# Nanobody mutants against a Talaromyces DUF7907 protein

An aspartate ringed by the starting nanobody's CDR2 side chains marked the site on this DUF7907 domain-containing protein from Talaromyces. All structures and effects on binding came from computation, not measurement.

Target: MRFSTISLLSLAAAAPVLGQNNGTYLKTHAGKYLGYTMVSRGIMIGLAVDGQSKASKASINSKGNLEIEIEGGESKAGMSLSDISGGPGNLSEVLIGYETPTKGFTFDQNGGLTLDEERFHGFFACREGGEEGQMYWATEETKTPDGCEKLSFAKVA

Starting nanobody: QVQLVESGGGLVQAGGSLRLSCAASGRTSSIVVMGWFRQAPGKEREFVAAIVLSSGNTYYADSVKGRFTISRDNAKNTVYLQMNSLKPEDTAVYYCAAKDKNDKGRSFFLNPSYWGQGTQVTVSS

Predicted complex (target, then binder):
């Protein structure tokens, strides 16, 4: 079991009707969390942030969209895997809050974030000089570019 | 090096239309995204629209969606911004921008690789 406490998991399992849509933080083994920053009204980009205080809660809805809590939890916005390339190794940008969210996200039996999409070959965080890493995705099997780390997000209880 | 040259700006009445052009020259083979930003006096520069050159997929800021259309002509290394139903709030200097796939570690939205000199659009009401 990858969740933080048994009592929290028991409580969450007992109340699937309401409140379970508030989401949870997603974390990698390296200690990075899923977050975002706004780049234009209605367009945000994903970040791998250093600490839960900078992170955003996320959940997967019935359509298989990964939804991220924004504006202090007052709203949710879906993640979209764009084809805006030009990242390190020509990786593509991960958008949040743009039009049609990507479908096919699930949590596996260990709480790991997975995506059922043939072109999906992983998430990466890429940074310059110790800044929080911008999130990208790969459209084909690739080596981790210099200055990037592969991201394997999992739920945090 | 890549140079971006905008044209097509001007003065137009509210409700009117303009078409901006941005021609790219130089070592353009590594350019993967082109688009438009704008900056009104006293405001920060903001994203307007982008097009992925290989796929033709387009991206728009909420404020212009449904009114502006970005398009490309890859044979001419040129992108266009058709601006319809213009509002006084669209008054700004419009900048063409491009992303080079060899320019590491940067979002197109935050730090594109190349900028044009800008073209003024003024919408009177």
């Amino acid at each position: 079991m990858r969740f933080s406490t048994i009592s929290l998991l028991s409580l969450a399992a007992a109340a699937p009707v309401l409140g379970q849509n508030n989401g949870t933080y997603l974390k990698t083994h390296a200690g990075k969390y899923l977050g975002y920053t706004m780049v234009s009204r209605g367009i945000m980009i994903g970040l791998a942030v250093d600490g839960q205080s900078k992170a955003s809660k996320a959940s997967i809805n019935s359509k298989g969209n990964l939804e991220i809590e924004i504006e202090g939890g007052e709203s949710k916005a879906g993640m979209s895997l764009s084809d805006i390339s030009g990242g390190p190794g020509n990786l593509s940008e991960v958008l949040i809050g743009y039009e049609t969210p990507t479908k096919g996200f699930t949590f596996d039996q260990n709480g790991g974030l997975t995506l059922d999409e043939e072109r999906f070959h992983g998430f990466f965080a890429c940074r310059e000089g110790g800044e929080e890493g911008q999130m990208y995705w790969a459209t084909e099997e690739t080596k981790t570019p210099d200055g990037c780390e592969k991201l394997s997000f999992a739920k945090v209880a | 090096q890549v140079q971006l040259v905008e044209s097509g700006g001007g003065l137009v009445q509210a409700g009117g239309s303009l078409r901006l052009s941005c021609a790219a020259s130089g070592r353009t083979s590594s350019i993967v995204v082109m688009g438009w930003f704008r900056q009104a006096p006293g405001k920060e520069r903001e994203f307007v629209a982008a097009i992925v050159l290989s796929s033709g997929n387009t991206y728009y800021a909420d404020s212009v969606k449904g009114r502006f259309t970005i398009s490309r002509d890859n044979a001419k290394n040129t992108v266009y911004l058709q601006m319809n139903s213009l509002k006084p709030e669209d008054t700004a200097v419009y900048y063409c921008a491009a992303k080079d796939k060899n320019d590491k570690g940067r979002s197109f939205f935050l730090n594109p690789s190349y900028w044009g000199q800008g073209t003024q659009v003024t919408v009177s009401s």

Numbering is sequential along each chain. The aspartate, Asp83, lay in a target loop, while CDR3 reached the neighboring strands. Each mutant was compared with the template, the best design so far. Mutated residues belong to the binder, and their contact partners to the target.

1. Val52→Met changed a CDR2 residue that packed against Asp83 and Ile84, and Arg106→Ala one in CDR3 that grazed Glu128, Gln134 and Tyr136. The pair was computed to be unfavorable. The pose shifted, Met52 lay against Ile84 and Ser85, and the binder's Ser55 and Asn57 lost their hydrogen bonds to Asp83. The longer methionine may have displaced CDR2.

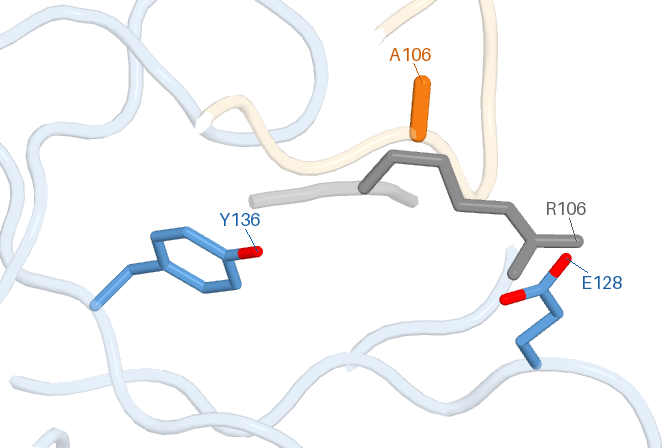
Arg106→Ala near Glu128 and Tyr136, with the old side chain gray, the new one orange and target residues blue. Only one of the repeated predictions is pictured each time, with dashes for its possible hydrogen bonds; the text counts only contacts that most of the models share.

2. Lys101→His and Ser107→Gly were both in CDR3. Lys101 had brushed Gly86, Gly87 and Asn90; Ser107 had hydrogen-bonded to Glu93 and, through its backbone, to Gln134. The modelled interface improved, and this mutant became the template. His101 made little contact, but the Gly107 backbone bonded to both Gln134 and Tyr136. The binder's Gly105 also bonded to Tyr136, and Arg106 formed a salt bridge with Glu131. Glycine probably let the loop settle closer, though neither mutation was tested alone.

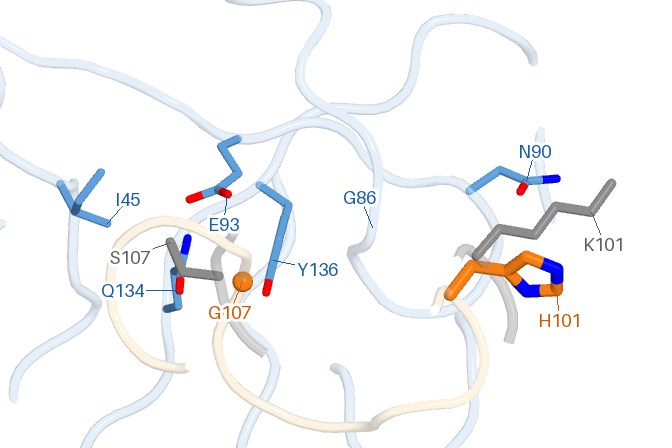
Ser107→Gly and Lys101→His with target Asn90, Glu93, Gln134 and Tyr136.

3. Ser55→Met removed a hydrogen-bond donor to Asp83, and Asp103→Glu lengthened a CDR3 residue barely reaching Pro88. Together they were predicted to be harmless, without gain, so the template stayed. Met55 found no steady partner, Glu103 remained peripheral, and the binder's Tyr59 lost its bond to the Asp83 side chain. Some bonding to that carboxylate was apparently dispensable.

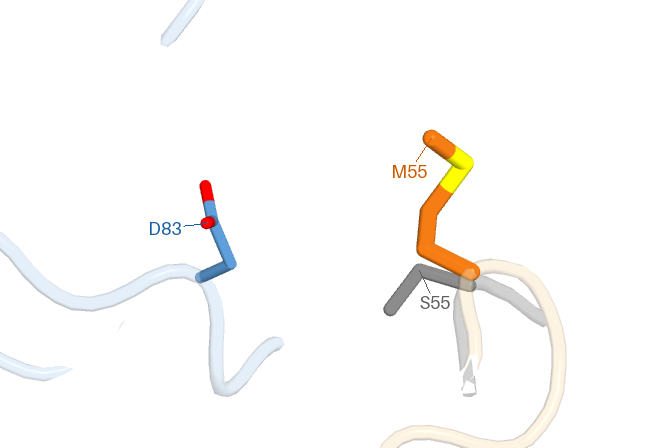
Ser55→Met beside target Asp83.

4. Tyr59→Phe was combined with Leu110→Lys. In CDR2, Tyr59 had packed against Ser82, Ile84, Leu95 and Tyr98 and bonded to Asp83's backbone and side chain; in CDR3, Leu110 had rested on Thr37 and Ile45. This was a much poorer predicted binder. Phe59 kept the packing but, lacking a hydroxyl, lost the bonds. Lys110 paired with Glu131, yet put a charge beside nonpolar Val39 and Ile45. Either change could have been costly.

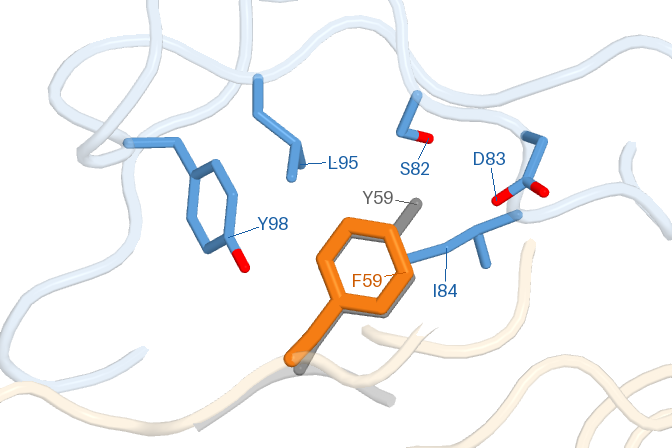
Tyr59→Phe among target Ser82, Asp83, Ile84, Leu95 and Tyr98.

5. Tyr59→Thr shortened the ring spanning Asp83 and Tyr98, while Phe108→Arg changed a CDR3 residue whose backbone bonded to Glu93. The combination was predicted to be very harmful, and no reliable pose emerged. Threonine's hydroxyl probably could not reach as far as tyrosine's.

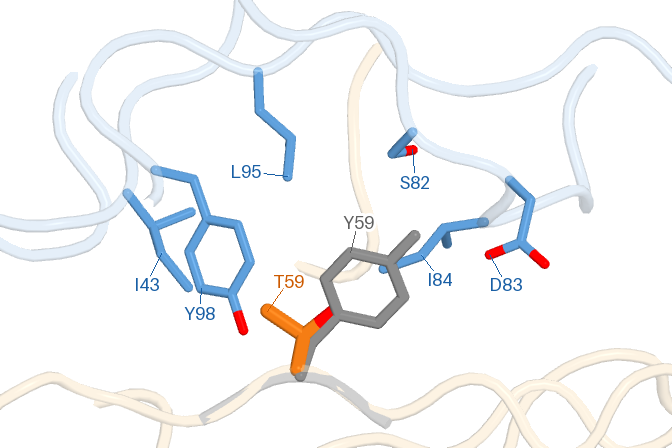
Tyr59→Thr laid onto the template's pose, near target Asp83, Ile84, Leu95 and Tyr98.

6. Asn57→Phe replaced a CDR2 amide bonded to Asp83, and Gly107→Thr added a side chain where the backbone met Gln134 and Tyr136. The modelled interface deteriorated sharply, leaving the binder's placement uncertain. Phenylalanine cannot donate the amide's bond, and threonine may have crowded CDR3.

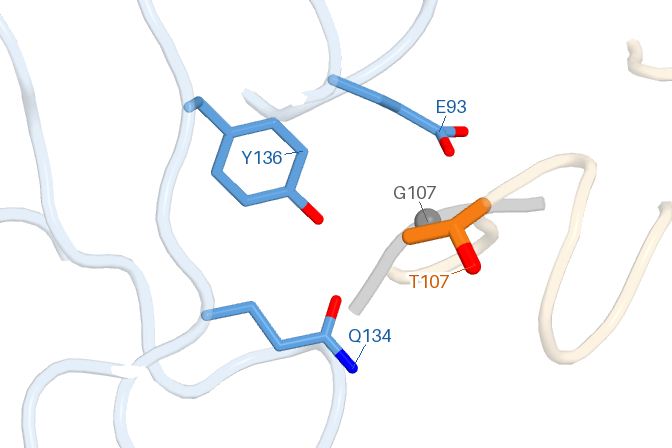
Gly107→Thr near target Glu93, Gln134 and Tyr136.

7. Tyr59→Leu and Gly107→Phe altered the contacts around Asp83 and at Gln134 and Tyr136, respectively. They were computed to be strongly unfavorable. With no dependable pose, the missing hydroxyl and the added CDR3 bulk were only plausible causes.

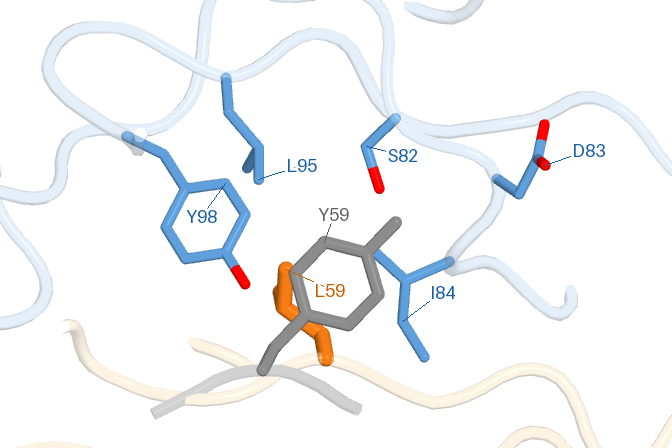
Tyr59→Leu with target Asp83, Ile84, Leu95 and Tyr98.

8. Asp103→Leu removed a charge at the edge of Pro88. Phe109→Ile shrank a CDR3 residue lying across Val39, Ile43, Ile45, Ile84, Glu93 and Leu95. The mutant was a better predicted binder and became the template. Leu103 had no steady contact, Ile109 retained Val39, Ile45 and Ile84, and the binder's Lys65 gained packing against Tyr98. Isoleucine may have fitted the nonpolar patch more comfortably, or losing a negative charge may have suited this acidic site.

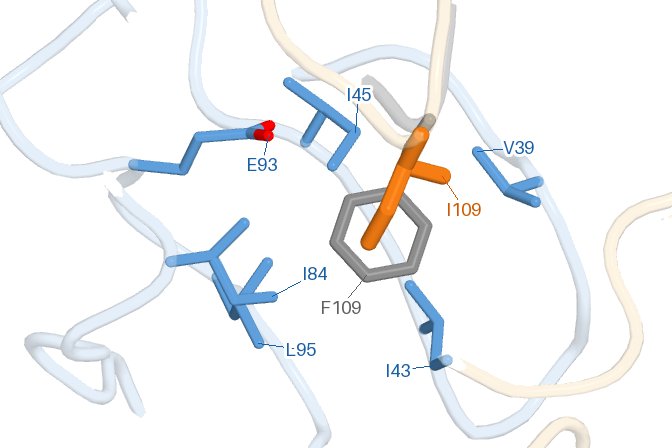
Phe109→Ile over target Val39, Ile43, Ile45, Ile84, Glu93 and Leu95.

9. Val52→Ile enlarged the residue against Asp83 and Ile84, and Lys104→Arg changed a CDR3 residue skimming Glu128. The pair was predicted to be harmful. Ile52 kept the same partners and Arg104 stayed marginal, while the binder's Lys65 and His101 lost packing on Tyr98 and Asn90, respectively. Local contacts offered no clear explanation.

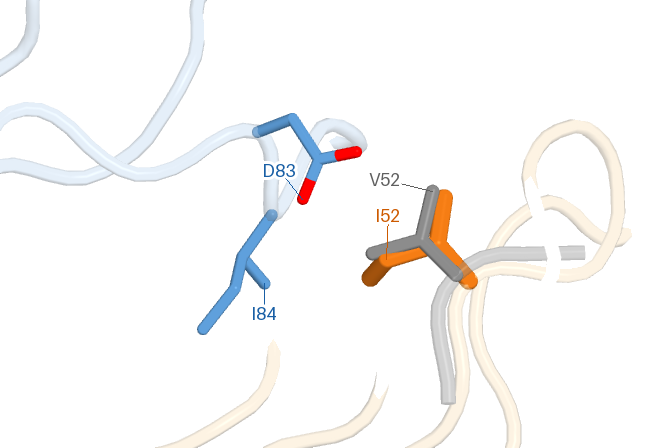
Val52→Ile against target Asp83 and Ile84.

10. Val32→Asn, in CDR1, and Gly105→His, in CDR3, changed lightly engaged residues, the former near Ser85, Gly86 and Asn90, the latter near Pro88, Glu128 and Tyr136. The modelled interface deteriorated greatly. Neither new residue gained a firm contact, the pose moved, and the binder's Ile109 left Ile45. The loop may have needed glycine's flexibility.

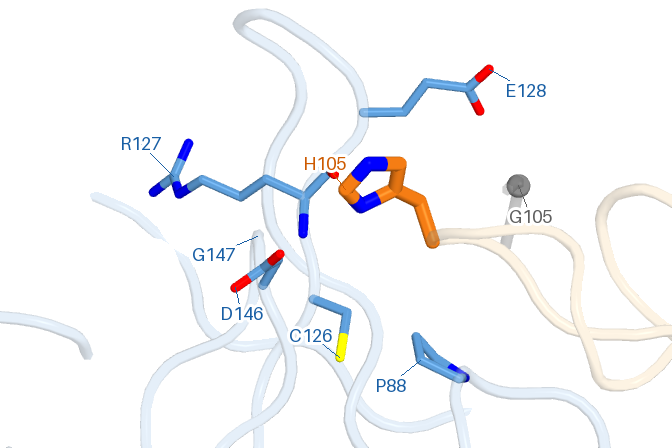
Gly105→His, with the old binder laid onto the new pose, near target Pro88, Glu128 and Asp146.

11. Val52→Phe and Leu110→Tyr put rings in place of aliphatic residues, one against Asp83 and Ile84, the other against Thr37 and Ile45. A much poorer predicted binder resulted, without a trustworthy pose. One or both rings may have been too large.

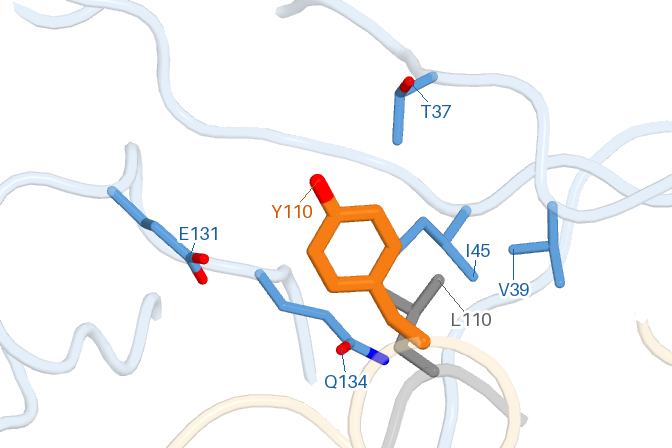
Leu110→Tyr near target Thr37, Val39 and Ile45.

12. Tyr59→Ile removed the hydroxyl bonded to Asp83. Arg106→Tyr replaced a residue that bonded to the Glu132 backbone and packed against Gln134. The computed effect was highly unfavorable. Tyr106 preserved both contacts, but Ile59 lost Ser82 and Asp83, and the binder's Val33, Val52 and Ser55 also lost contacts on that target loop. This pointed toward position 59 as the likelier cause.

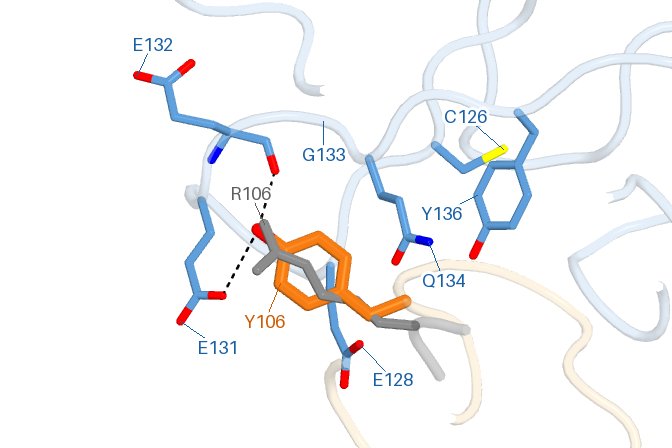
Arg106→Tyr beside target Glu128, Glu132, Gln134 and Tyr136.

13. His101→Leu changed the residue against Asn90, and Leu110→Ile moved a branch in the one against Thr37 and Ile45. These were predicted to be very harmful. Leu101 still met Asn90, but Ile110 traded Thr37 for Val39. The binder's Ile109 lost Ile45, and Gly107 its bond to Gln134, suggesting that the altered shape had nudged CDR3 out of place.

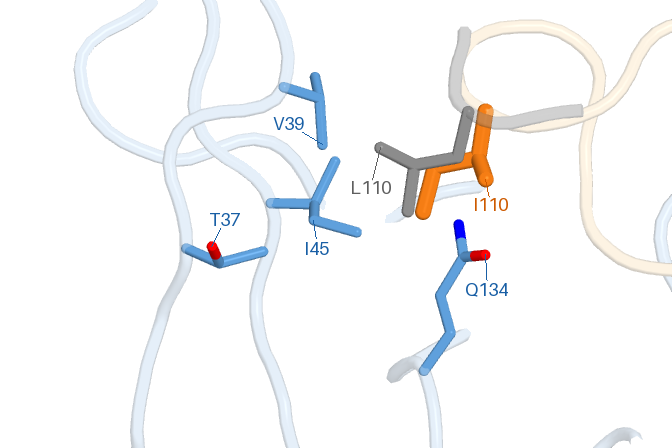
Leu110→Ile with target Thr37, Val39, Ile45 and Gln134.

14. Val32→Ile enlarged a residue grazing Ser85, Gly86 and Asn90, while Asn111→Gly changed a CDR3 residue with no steady partner. The modelled interface deteriorated badly. Ile32 packed against Ser85 and Gly111 stayed unengaged, but the binder's His101, Arg106 and Gly107 all lost contacts. Asn111 may have supported the loop's shape.

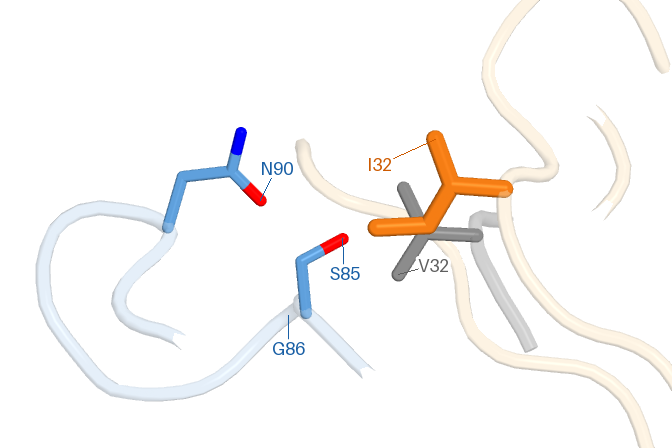
Val32→Ile near target Ser85, Gly86 and Asn90.

15. Arg106→Tyr and Gly107→Asn changed neighbors that together contacted Glu132, Gln134 and Tyr136. This mutant was a far poorer predicted binder. Tyr106 only brushed the target, and Asn107 packed against Glu93 without glycine's backbone bonds. Since Tyr106 had kept its contacts in mutant 12, the side chain at 107 was the likelier disruption.

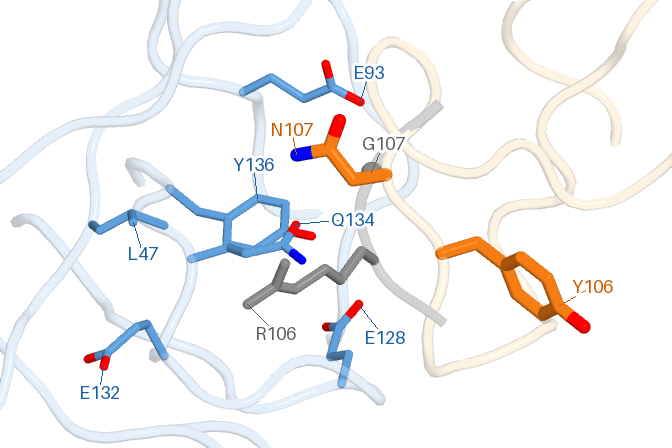
Arg106→Tyr and Gly107→Asn among target Glu93, Glu132, Gln134 and Tyr136.

16. Tyr59→Phe removed the hydroxyl at Asp83, and Phe108→Met changed the residue whose backbone bonded to Glu93. They were computed to be severely unfavorable, and no convincing pose was found. The lost hydroxyl was again suspect, although the Phe108 ring might have braced CDR3.

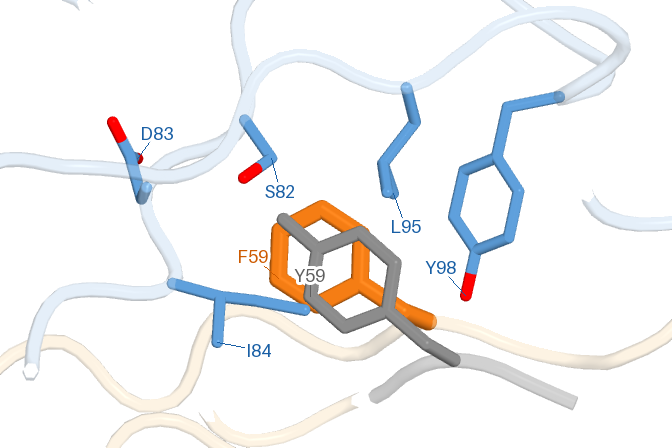
Tyr59→Phe near target Ser82, Asp83, Ile84 and Tyr98.

17. Val52→Ile and Asn57→Glu altered residues that both lay against Asp83, Asn57 also bonding to it. The pair was predicted to be highly harmful, with the binding mode unresolved. Glutamate would have replaced a donor with a negative charge, probably repelling the aspartate.

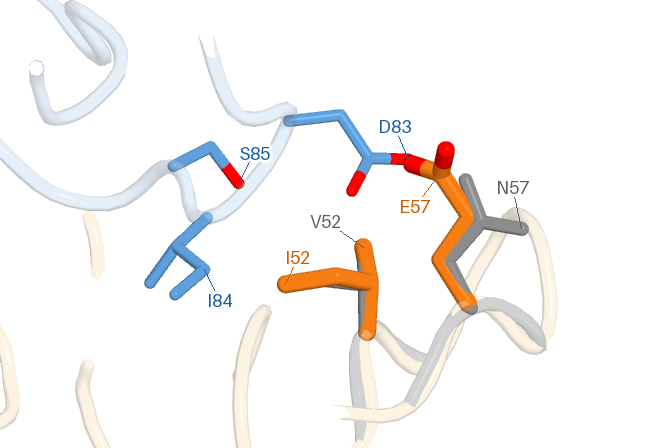
Val52→Ile and Asn57→Glu laid onto the template's pose, beside target Asp83, Ile84 and Ser85.

18. Thr58→Tyr enlarged a CDR2 residue just touching Tyr98, and Tyr59→Phe changed its neighbor, which bonded to Asp83. The modelled interface deteriorated markedly. Tyr58 found no lasting partner, Phe59 lost Asp83 and Leu95, and the binder's Lys65 lost its salt bridge with Glu99. Without the hydroxyl, this side of the interface seemed to loosen.

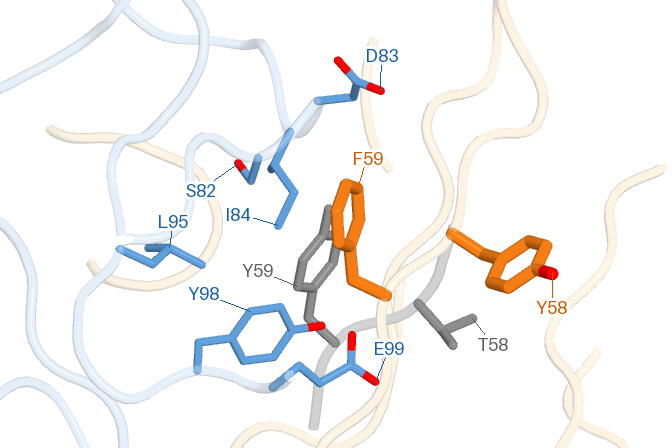
Thr58→Tyr and Tyr59→Phe with target Asp83, Leu95, Tyr98 and Glu99.

Mutant 8 was the best overall, carrying Lys101→His, Asp103→Leu, Ser107→Gly and Phe109→Ile. It was a far better predicted binder than the start, with a confidently modelled interface.

Final nanobody: QVQLVESGGGLVQAGGSLRLSCAASGRTSSIVVMGWFRQAPGKEREFVAAIVLSSGNTYYADSVKGRFTISRDNAKNTVYLQMNSLKPEDTAVYYCAAKDHNLKGRGFILNPSYWGQGTQVTVSS

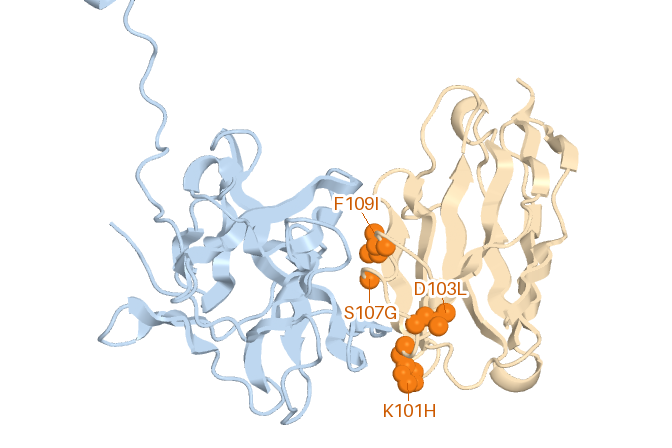
The final complex, with the target pale blue, the binder pale orange and side chains differing from the start as orange spheres.

## What the predictions favored

At the target's Asp83 and Ile84, the predictions favored binder Tyr59, offering both a ring and a hydroxyl, with the donor Asn57 and compact Val52 alongside. Ser55 appeared replaceable. Framework Tyr60 and Lys65 extended the interface to target Tyr98 and Glu99, and Asp62 paired with target Arg41.

In CDR3, they favored Gly107, with its backbone bonded to Gln134 and Tyr136, between Arg106 reaching Glu132 and the Phe108 backbone meeting Glu93. Aliphatic Ile109 and Leu110 suited the patch formed by target Thr37, Val39, Ile45 and Ile84.

Because mutations came in pairs, individual assignments remained inferences. The predictions argued against replacing binder Tyr59 or Leu110, enlarging Val52, adding side chains at 105 or 107, and placing a negative charge beside the target's Asp83.